# Design review: a minibinder against a DUF1844 domain-containing protein

The target is a DUF1844 domain-containing protein from Desulfovibrionaceae; the sequence used may be one domain of it. The binder is a 72-residue minibinder. Nothing here was tested at the bench: the structures and the outcomes alike were computed by a structure prediction model.

Target sequence: MQQPHDTPSSTGNTKDCDCGSGLHDNGGQCLPEVNLSHFVLSLGMTAMFHLGEMPDPQTGSVITDLGLAKHTIDTLSMLKEKTEGNRTPEETKQLENLLFELRMLYVKKSN

Starting binder sequence: MEAFAKFVFEVLYKNYPEHKEIFEELIKKGIGDPREGYREMLKKLGNEEVALAFYVALYFKKKELERKAKSQ

The predicted pose of the binder on its target:
């Protein structure tokens, strides 16, 4: 690859456009795709596990931690507020439906 | 929870369309044993987050199907 001036497109050598695209780029591992639905999915799964809704696939054990579940639900709530006005209709529906379901489960598990 | 399984599958197919055939094959094999579906997906893709999401979707889909079969 080229010398210092061989990174013209950005100083951020953050121009890795896809994981494994193969260009001599900025080198880092690809960051998670900037995709609200994927991030919301990840948090939703974390909450579901801590609500005791399914066993860990490696151990087969269910581990309920309502404190962590609530923290994750609150994280999703914060995310919904911070993205207000900046979501697709699909993303909005997904986030609203998920929060509704998680909150209902949390109340049920908390008595 | 059927809605959550649907959401998880939607995200997987949208973000990983190149793995569509793998998802479909492992759904057939893994619907009876979601933990096996998790292990096979992790083995094939080496991506724990994808394998975990796949497991979650299978787990709730399996419970939905079992509930419907018993309603007969």
């Amino acid at each position: 690859m080229q010398q210092p001036h061989d990174t013209p497109s950005s100083t951020g050598n953050t121009k890795d456009c896809d994981c494994g695209s193969g260009l001599h780029d900025n080198g880092g591992q690809c960051l998670p795709e900037v995709n609200l639905s994927h991030f919301v999915l990840s948090l939703g799964m974390t909450a579901m596990f801590h609500l005791g809704e399914m066993p860990d696939p490696q151990t087969g054990s269910v581990i309920t931690d309502l404190g962590l579940a609530k923290h994750t639900i609150d994280t999703l709530s914060m995310l919904k507020e911070k993205t207000e006005g900046n979501r697709t209709p699909e993303e909005t529906k997904q986030l609203e439906n998920l929060l509704f379901e998680l909150r209902m489960l949390y109340v049920k598990k908390s008595n | 929870m059927e809605a959550f399984a649907k959401f998880v599958f939607e995200v997987l197919y949208k973000n990983y369309p190149e793995h569509k055939e793998i998802f479909e094959e492992l759904i057939k094999k893994g619907i009876g044993d979601p933990r096996e579906g998790y292990r096979e997906m992790l083995k094939k893709l080496g991506n724990e987050e994808v394998a975990l999401a796949f497991y979650v979707a299978l787990y709730f889909k399996k419970k939905e199907l079992e509930r419907k079969a018993k309603s007969q």

## The starting design and how it sits

The starting binder placed two helices and part of a third on the target. Along helix 1, binder F4, F7, V8 and V11 lay against a greasy target surface that included V40, L41, M45, M48 and L98. At its far end, binder N15 hydrogen-bonded target N35, Y16 hydrogen-bonded H38, and K14 formed a salt bridge with E90. Binder E10 sat near that same E90, an unfavorable pairing of like charges.

Helix 3 reached the target loop at 53–60. There, binder R35 hydrogen-bonded the backbone of P57 and Q58, and Y38 hydrogen-bonded Q58. Helix 4 contributed L52, A53, Y55, V56, Y59 and F60, mostly against target F49, M45, M54, P55 and P57. At the start of the chain, binder M1 touched M48, E101 and L105. This design was the first template.

## N15Y/R35L/Y38S/L52W

This candidate changed the end of helix 1, two helix 3 positions and one in helix 4. It underperformed the template in silico, so the template stayed. Y15 touched target N35 but lost the hydrogen bond to it, L35 kept only P57, and S38 had no steady contact. W52 gained M45 and M54. One inference is that added aromatic surface did not make up for the polar bonds lost at the loop.

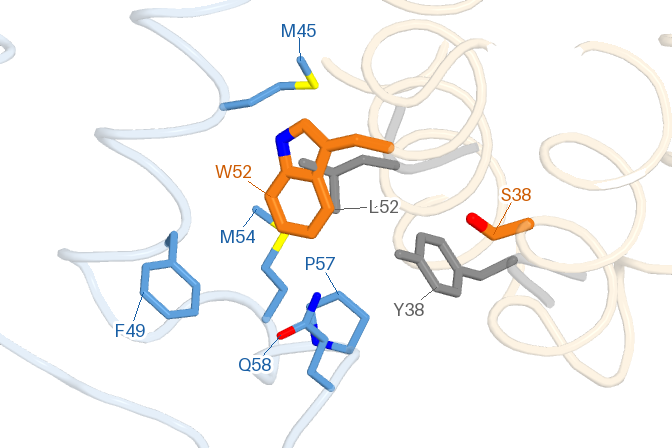
Close-up of L52W and Y38S, old side chains gray and new ones orange, with target residues M45, F49, M54, P57 and Q58 in blue. Throughout, dashed lines are the polar contacts of just the one model drawn; the text goes by what most predictions agree on, which may be fewer bonds.

## M1V/E49Q/F60V

Here the mutations fell at the first residue and at two helix 4 positions. The candidate was expected to hurt binding, and the template was kept. M1 had covered target M48, E101 and L105, and F60 had rested on M54; both valines made only glancing contact. Q49 lost H38, which E49 had touched. Valine's smaller side chain probably left less hydrophobic contact at both ends of this patch.

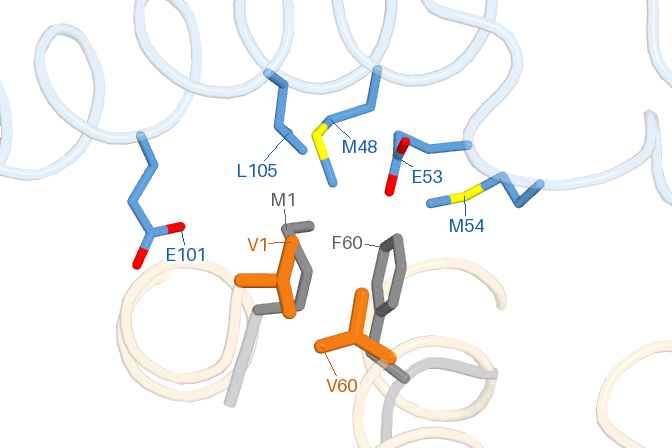
Close-up of M1V and F60V, with target residues M48, E53, M54, E101 and L105.

## M1G/F7I/N15H

These mutations touched the chain start and two helix 1 positions. The prediction was again worse than the template, which did not change. G1 kept its backbone hydrogen bond to target E101 but lost its hydrophobic contacts. I7 gave up V40, L41 and Q94 for N97 alone, and H15 still touched H38 without the bond to N35. Exchanging a hydrophobic neighborhood for a polar one plausibly suited position 7 poorly.

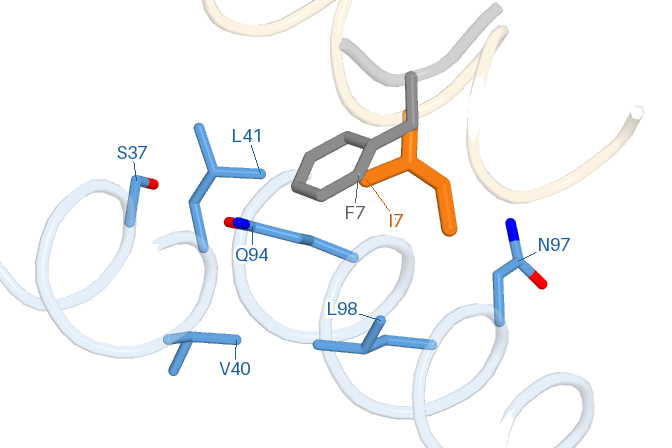
Close-up of F7I, with target residues S37, V40, L41, Q94, N97 and L98.

## F4H/F7I/V8T

Three neighboring helix 1 positions changed together. In silico this candidate fell far short of the template, which was retained. H4 gained hydrogen bonds to target N97 and E101 but left G44, M45, M48 and L98. I7 moved toward K93, Q94 and N97, while T8 only grazed L41. The likely reason is that more polar side chains replaced hydrophobic cover over a largely hydrophobic surface.

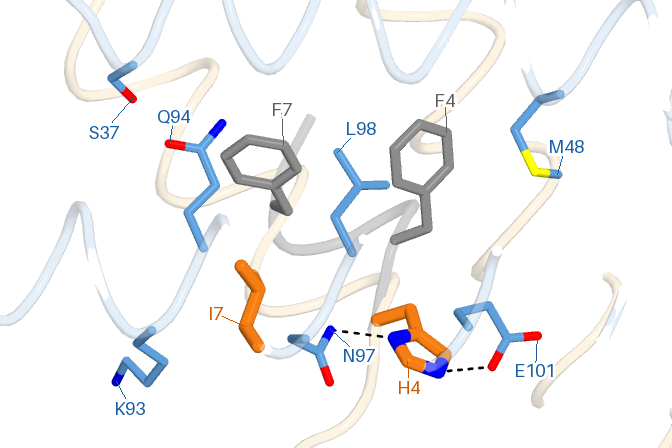
Close-up of F4H and F7I, with target residues S37, M48, K93, Q94, N97, L98 and E101.

## F7L/V8I/R35Q/Y55L

This set spanned helices 1, 3 and 4. It was predicted to be much worse, and the template remained in place. The model did not settle on a placement that could be trusted, so the new contacts cannot be read. In the template, F7 and V8 covered target L41, R35 held the backbone of P57 and Q58, and Y55 held that of P55. Which loss mattered most cannot be told.

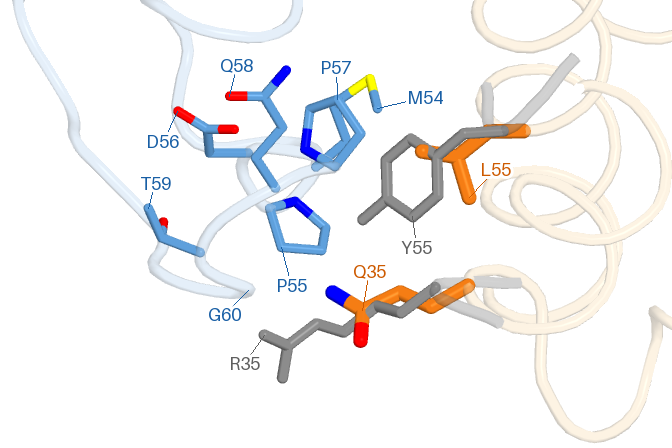
Close-up of Y55L and R35Q, with target residues M54, P55, D56, P57, Q58, T59 and G60.

## F4I/F7V/R35Y/Y59E

Two helix 1 phenylalanines, the helix 3 arginine and a helix 4 tyrosine were replaced. The candidate underperformed by a wide margin, leaving the template as it was. I4 kept target M48 but lost G44, M45 and L98; V7 kept only Q94. Y35 still touched P57 without R35's hydrogen bonds, and E59 lost P55. Smaller side chains on helix 1 probably covered the hydrophobic surface less fully.

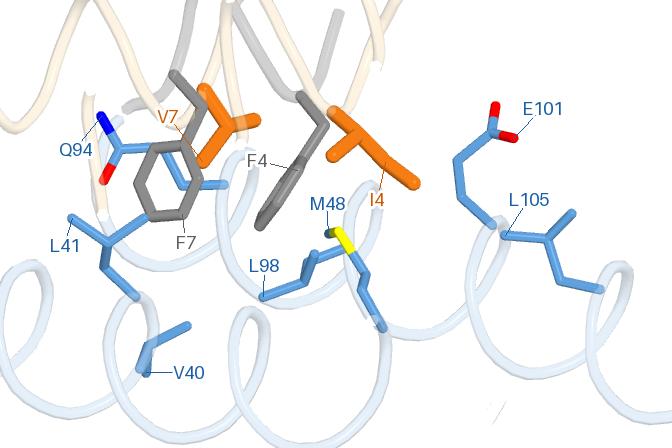
Close-up of F4I and F7V, with target residues V40, L41, M48, Q94, L98, E101 and L105.

## A3R/K6L/V8A/V56A

Three helix 1 positions and one in helix 4 changed. This candidate was expected to help greatly, and all four mutations were carried into a new template. R3 lay against target N97, where A3 had only grazed E101. L6, like K6, had no steady contact. A8 still covered L41, and A56 kept M45 and M54 while losing F49. E10 also gained a hydrogen bond to Q94. These modest shifts do not explain the size of the gain, nor which mutation drove it.

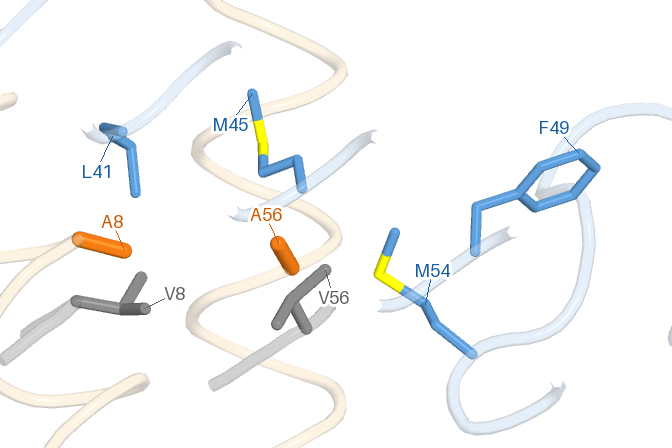
Close-up of V56A and V8A, with target residues L41, M45, F49 and M54.

## F4I/A8I/L52A/K63I

Working from the new template, this candidate altered two helix 1 and two helix 4 positions. Its prediction was far worse, so the template was kept. I4 lost target L41, G44, M45 and L98. I8 still touched L41, so the extra bulk brought no new partner. A52 lost P57, and I63 lost the salt bridge K63 had made with E53. An uncharged isoleucine cannot replace that charge pairing, which may be part of the loss.

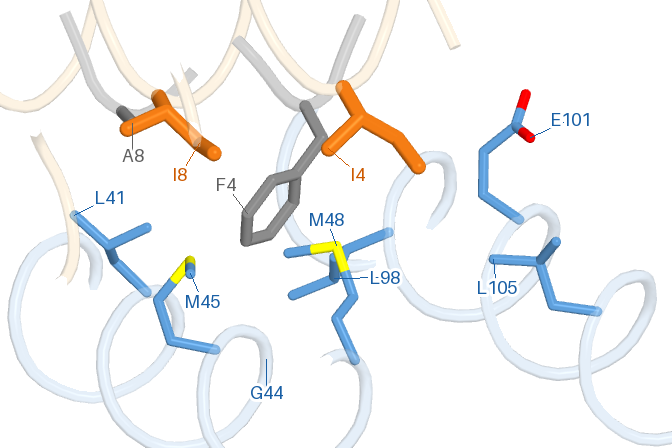
Close-up of F4I and A8I, with target residues L41, G44, M45, M48, L98, E101 and L105.

## M1S/I31L/K63R

The mutations lay at the chain start, in helix 2 and near the end of helix 4. The candidate outperformed the template in silico, by a plain margin, and its three mutations joined the earlier four in the next template. S1 hydrogen-bonded target E101 through its side chain but gave up L105. R63 kept the salt bridge with E53 and added a hydrogen bond to that residue's backbone. L31, like I31, had no steady contact. The added polar bonds beside acidic residues may have helped, though no mutation was isolated.

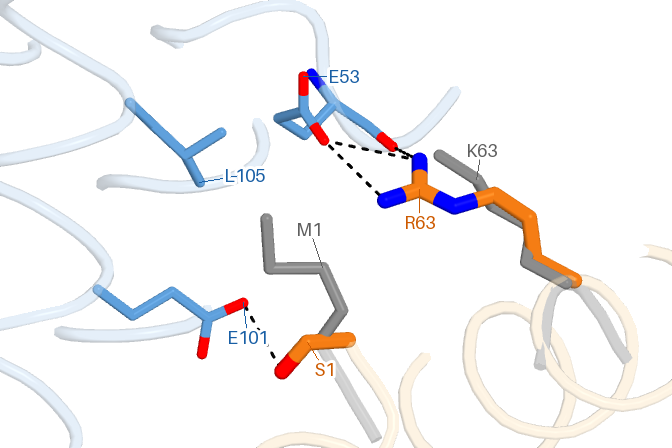
Close-up of M1S and K63R, with target residues E53, E101 and L105.

## F4L/F7Q/R35M/E48Q

This candidate changed two helix 1 phenylalanines, the helix 3 arginine and a helix 4 glutamate. It was predicted to be far weaker than the template, which held. L4 kept target M48 and L98 but lost L41, G44 and M45. Q7 made only passing contact, and M35 kept P57 and G60 without R35's hydrogen bonds. Q48 grazed Q58 just as E48 had. Polar glutamine was probably a poor replacement for phenylalanine against V40 and L41.

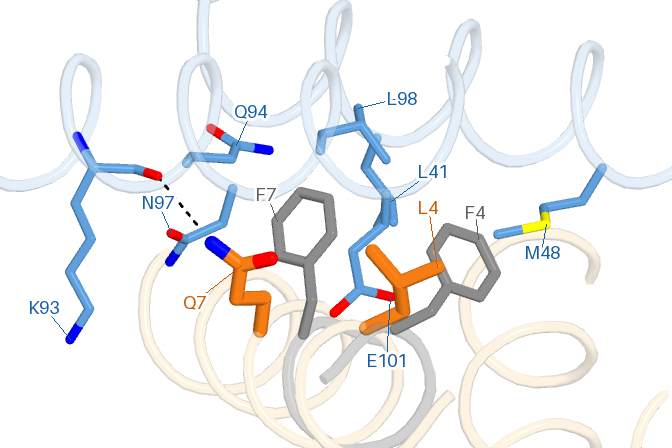
Close-up of F4L and F7Q, with target residues L41, M48, K93, Q94, N97, L98 and E101.

## F4N/Y38R/L52M/Y59F

Here one mutation fell in helix 1, one in helix 3 and two in helix 4. The candidate was expected to hurt, and the template went forward unaltered. The binder shifted on the target. N4 hydrogen-bonded E101 but kept only L98 from F4's hydrophobic contacts, and F7 moved from S37, V40 and L41 toward K93 and N97. R38 lost the hydrogen bond to Q58. M52 gained M45, and F59 gained M48 and E53 but lost P55. A polar residue at position 4 may have loosened helix 1.

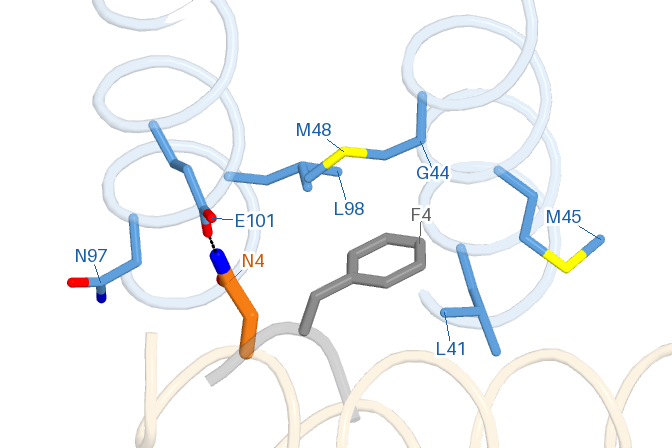
Close-up of F4N, with target residues L41, G44, M45, M48, N97, L98 and E101.

## R35A/Y38F/R39P

All three mutations sat in helix 3. The prediction dropped sharply, and the template was not replaced. A35 only grazed target P57, losing the hydrogen bonds to the backbone of P57 and Q58. F38 still covered P57 and Q58 but lacked the hydroxyl and its bond to Q58. P39 made no steady contact, and Y55 lost M54 and P55. Proline also tends to disrupt helices, so the cause could lie in the binder's fold as well as in the lost bonds.

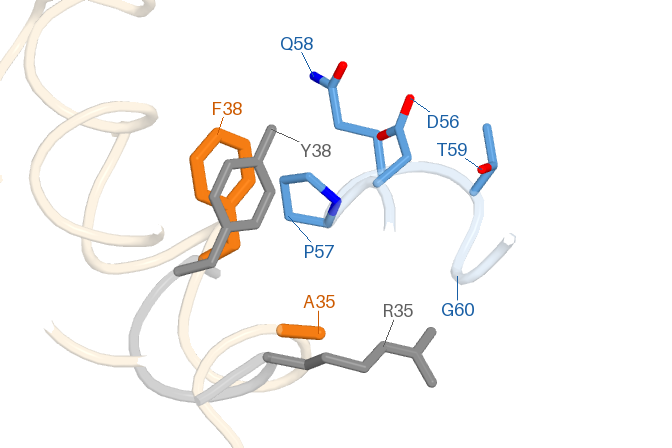
Close-up of R35A and Y38F, with target residues D56, P57, Q58, T59 and G60.

## F4V/V11S/E49S

Two helix 1 positions and one in helix 4 were mutated. The candidate did much worse in silico, and the template stood. V4 kept only target M45. S11 barely met H38, where V11 had also covered S37 and L41, and S49 lost H38 altogether. F7 lost S37 and V40 as well. The shared trend was smaller side chains, which probably left the hydrophobic surface more exposed.

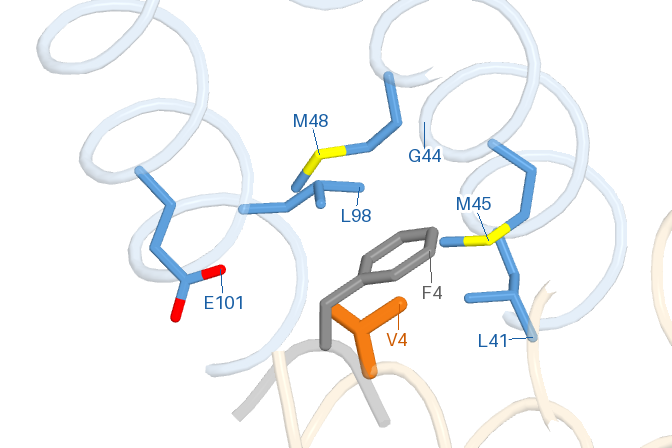
Close-up of F4V, with target residues L41, G44, M45, M48, L98 and E101.

## R35S/E49D/A56K

This candidate mutated helix 3 once and helix 4 twice. It was expected to hurt badly, so nothing was carried over. The pose moved, and F4 lost target G44, M45 and M48. S35 no longer bonded the loop backbone, and D49 lost H38. K56 still touched M45 and M54, but a charged side chain among methionines is a plausible source of trouble.

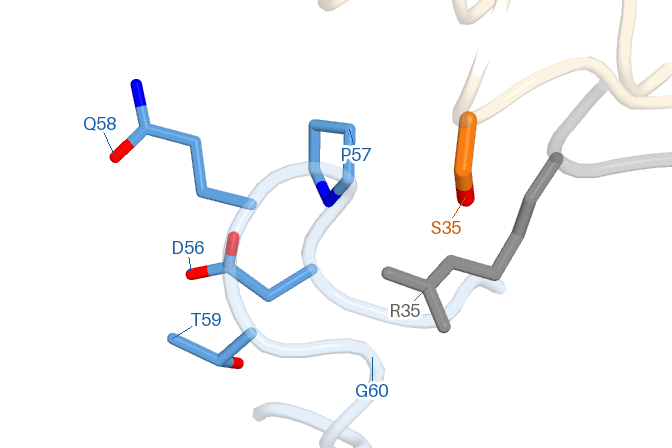
Close-up of R35S, with target residues D56, P57, Q58, T59 and G60.

## F7R/V11T/E49A/A53Q

The mutations covered two helix 1 and two helix 4 positions. The candidate trailed the template by a large margin, and the template persisted. R7 only brushed target N97, L98 and E101, losing S37, V40, L41 and Q94. T11 kept L41 but not S37 or H38, and A49 touched nothing steadily. Q53 gained a hydrogen bond to H38 and contact with L41. That gain evidently did not offset the rest; a charged residue probably fit F7's hydrophobic site poorly.

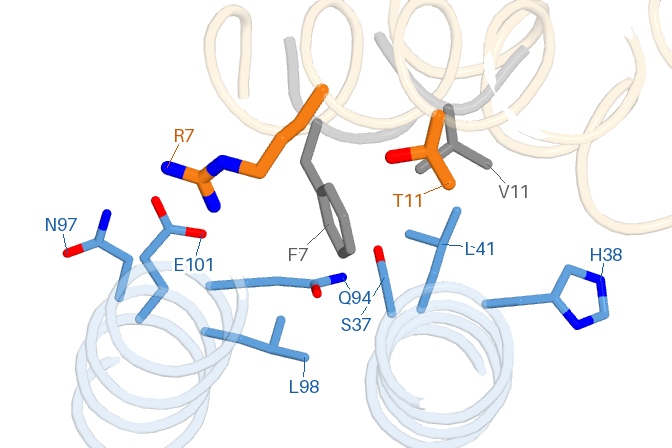
Close-up of F7R and V11T, with target residues S37, H38, L41, Q94, N97, L98 and E101.

## F4Y/R39Y/E49K/L52Q

One helix 1, one helix 3 and two helix 4 positions changed. The outcome was a large predicted loss, and the template was left alone. Y4 kept all of F4's target contacts and added hydrogen bonds to the backbone of L41 and M45. Y39, like R39, made only slight contact. K49 lost H38, and Q52 exchanged P57 for M45. The contacts at position 4 do not explain the result, and the other changes account for it only in part.

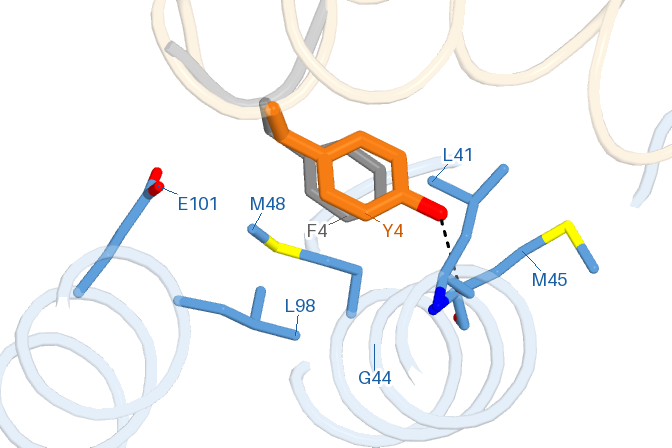
Close-up of F4Y, with the old binder laid onto the new pose and target residues L41, G44, M45, M48, L98 and E101.

## S1Y/Y38F/F60Y

The mutations fell at the chain start, in helix 3 and in helix 4. The candidate was predicted to be far worse, and the template was retained. Y1 hydrogen-bonded target E53 and kept a backbone bond to E101, but S1's side-chain bond was gone. F38 again kept P57 and Q58 without the hydrogen bond. Y60 held M48 and M54 but lost E53. Much of the contact survived, so the size of the drop is not well explained.

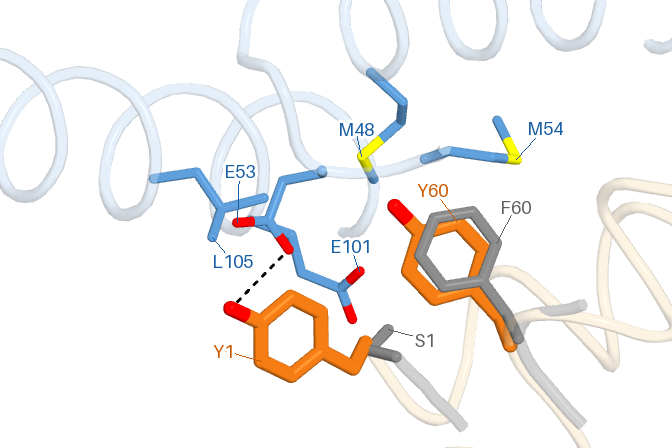
Close-up of F60Y and S1Y, with target residues M48, E53, M54, E101 and L105.

## The final design

The overall best was the template built from M1S/A3R/K6L/V8A/I31L/V56A/K63R. It was predicted to be far better than the starting design, with a confident interface.

Final binder sequence: SERFALFAFEVLYKNYPEHKEIFEELIKKGLGDPREGYREMLKKLGNEEVALAFYAALYFKKRELERKAKSQ

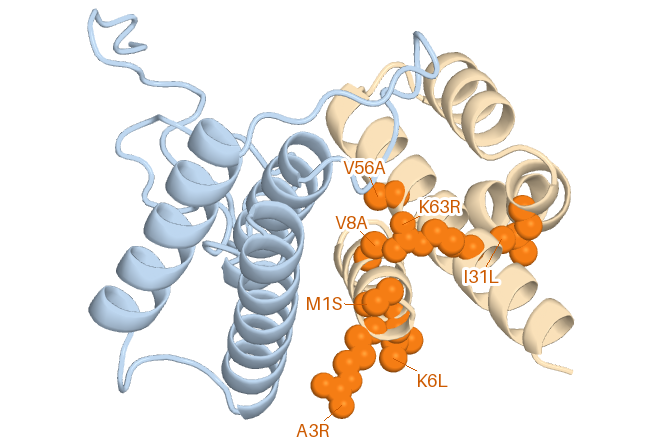
The whole final complex, target pale blue and binder pale orange, with side chains that differ from the start shown as orange spheres.

## What this target wants from a binder

The predictions favored large aromatic side chains at binder F4 and F7, covering the target surface around L41, M45, M48 and L98. Every smaller or polar replacement there came with a worse prediction, though always alongside other mutations. F4Y kept the contacts and still sat in a poor candidate, so contact alone is no guarantee. V11 also appears worth keeping.

At the target loop, the predictions favored R35 for its hydrogen bonds to the backbone of P57 and Q58, and Y38 for contact plus its bond to Q58. None of the replacements tried kept those hydrogen bonds, and none was in a candidate that improved.

On helix 4, the favored design kept L52, Y55, Y59 and F60 near M54 and P57, with small alanines at 53 and 56. Alanine at 8 also kept its contact with L41. Near acidic E53 and E101, R63 and S1 were the favored choices. E49 looks worth keeping for its contact with H38. Polar or charged residues within the hydrophobic patch are best avoided, as is trimming the aromatics. Binder E10, still close to target E90, was never varied and remains an open question.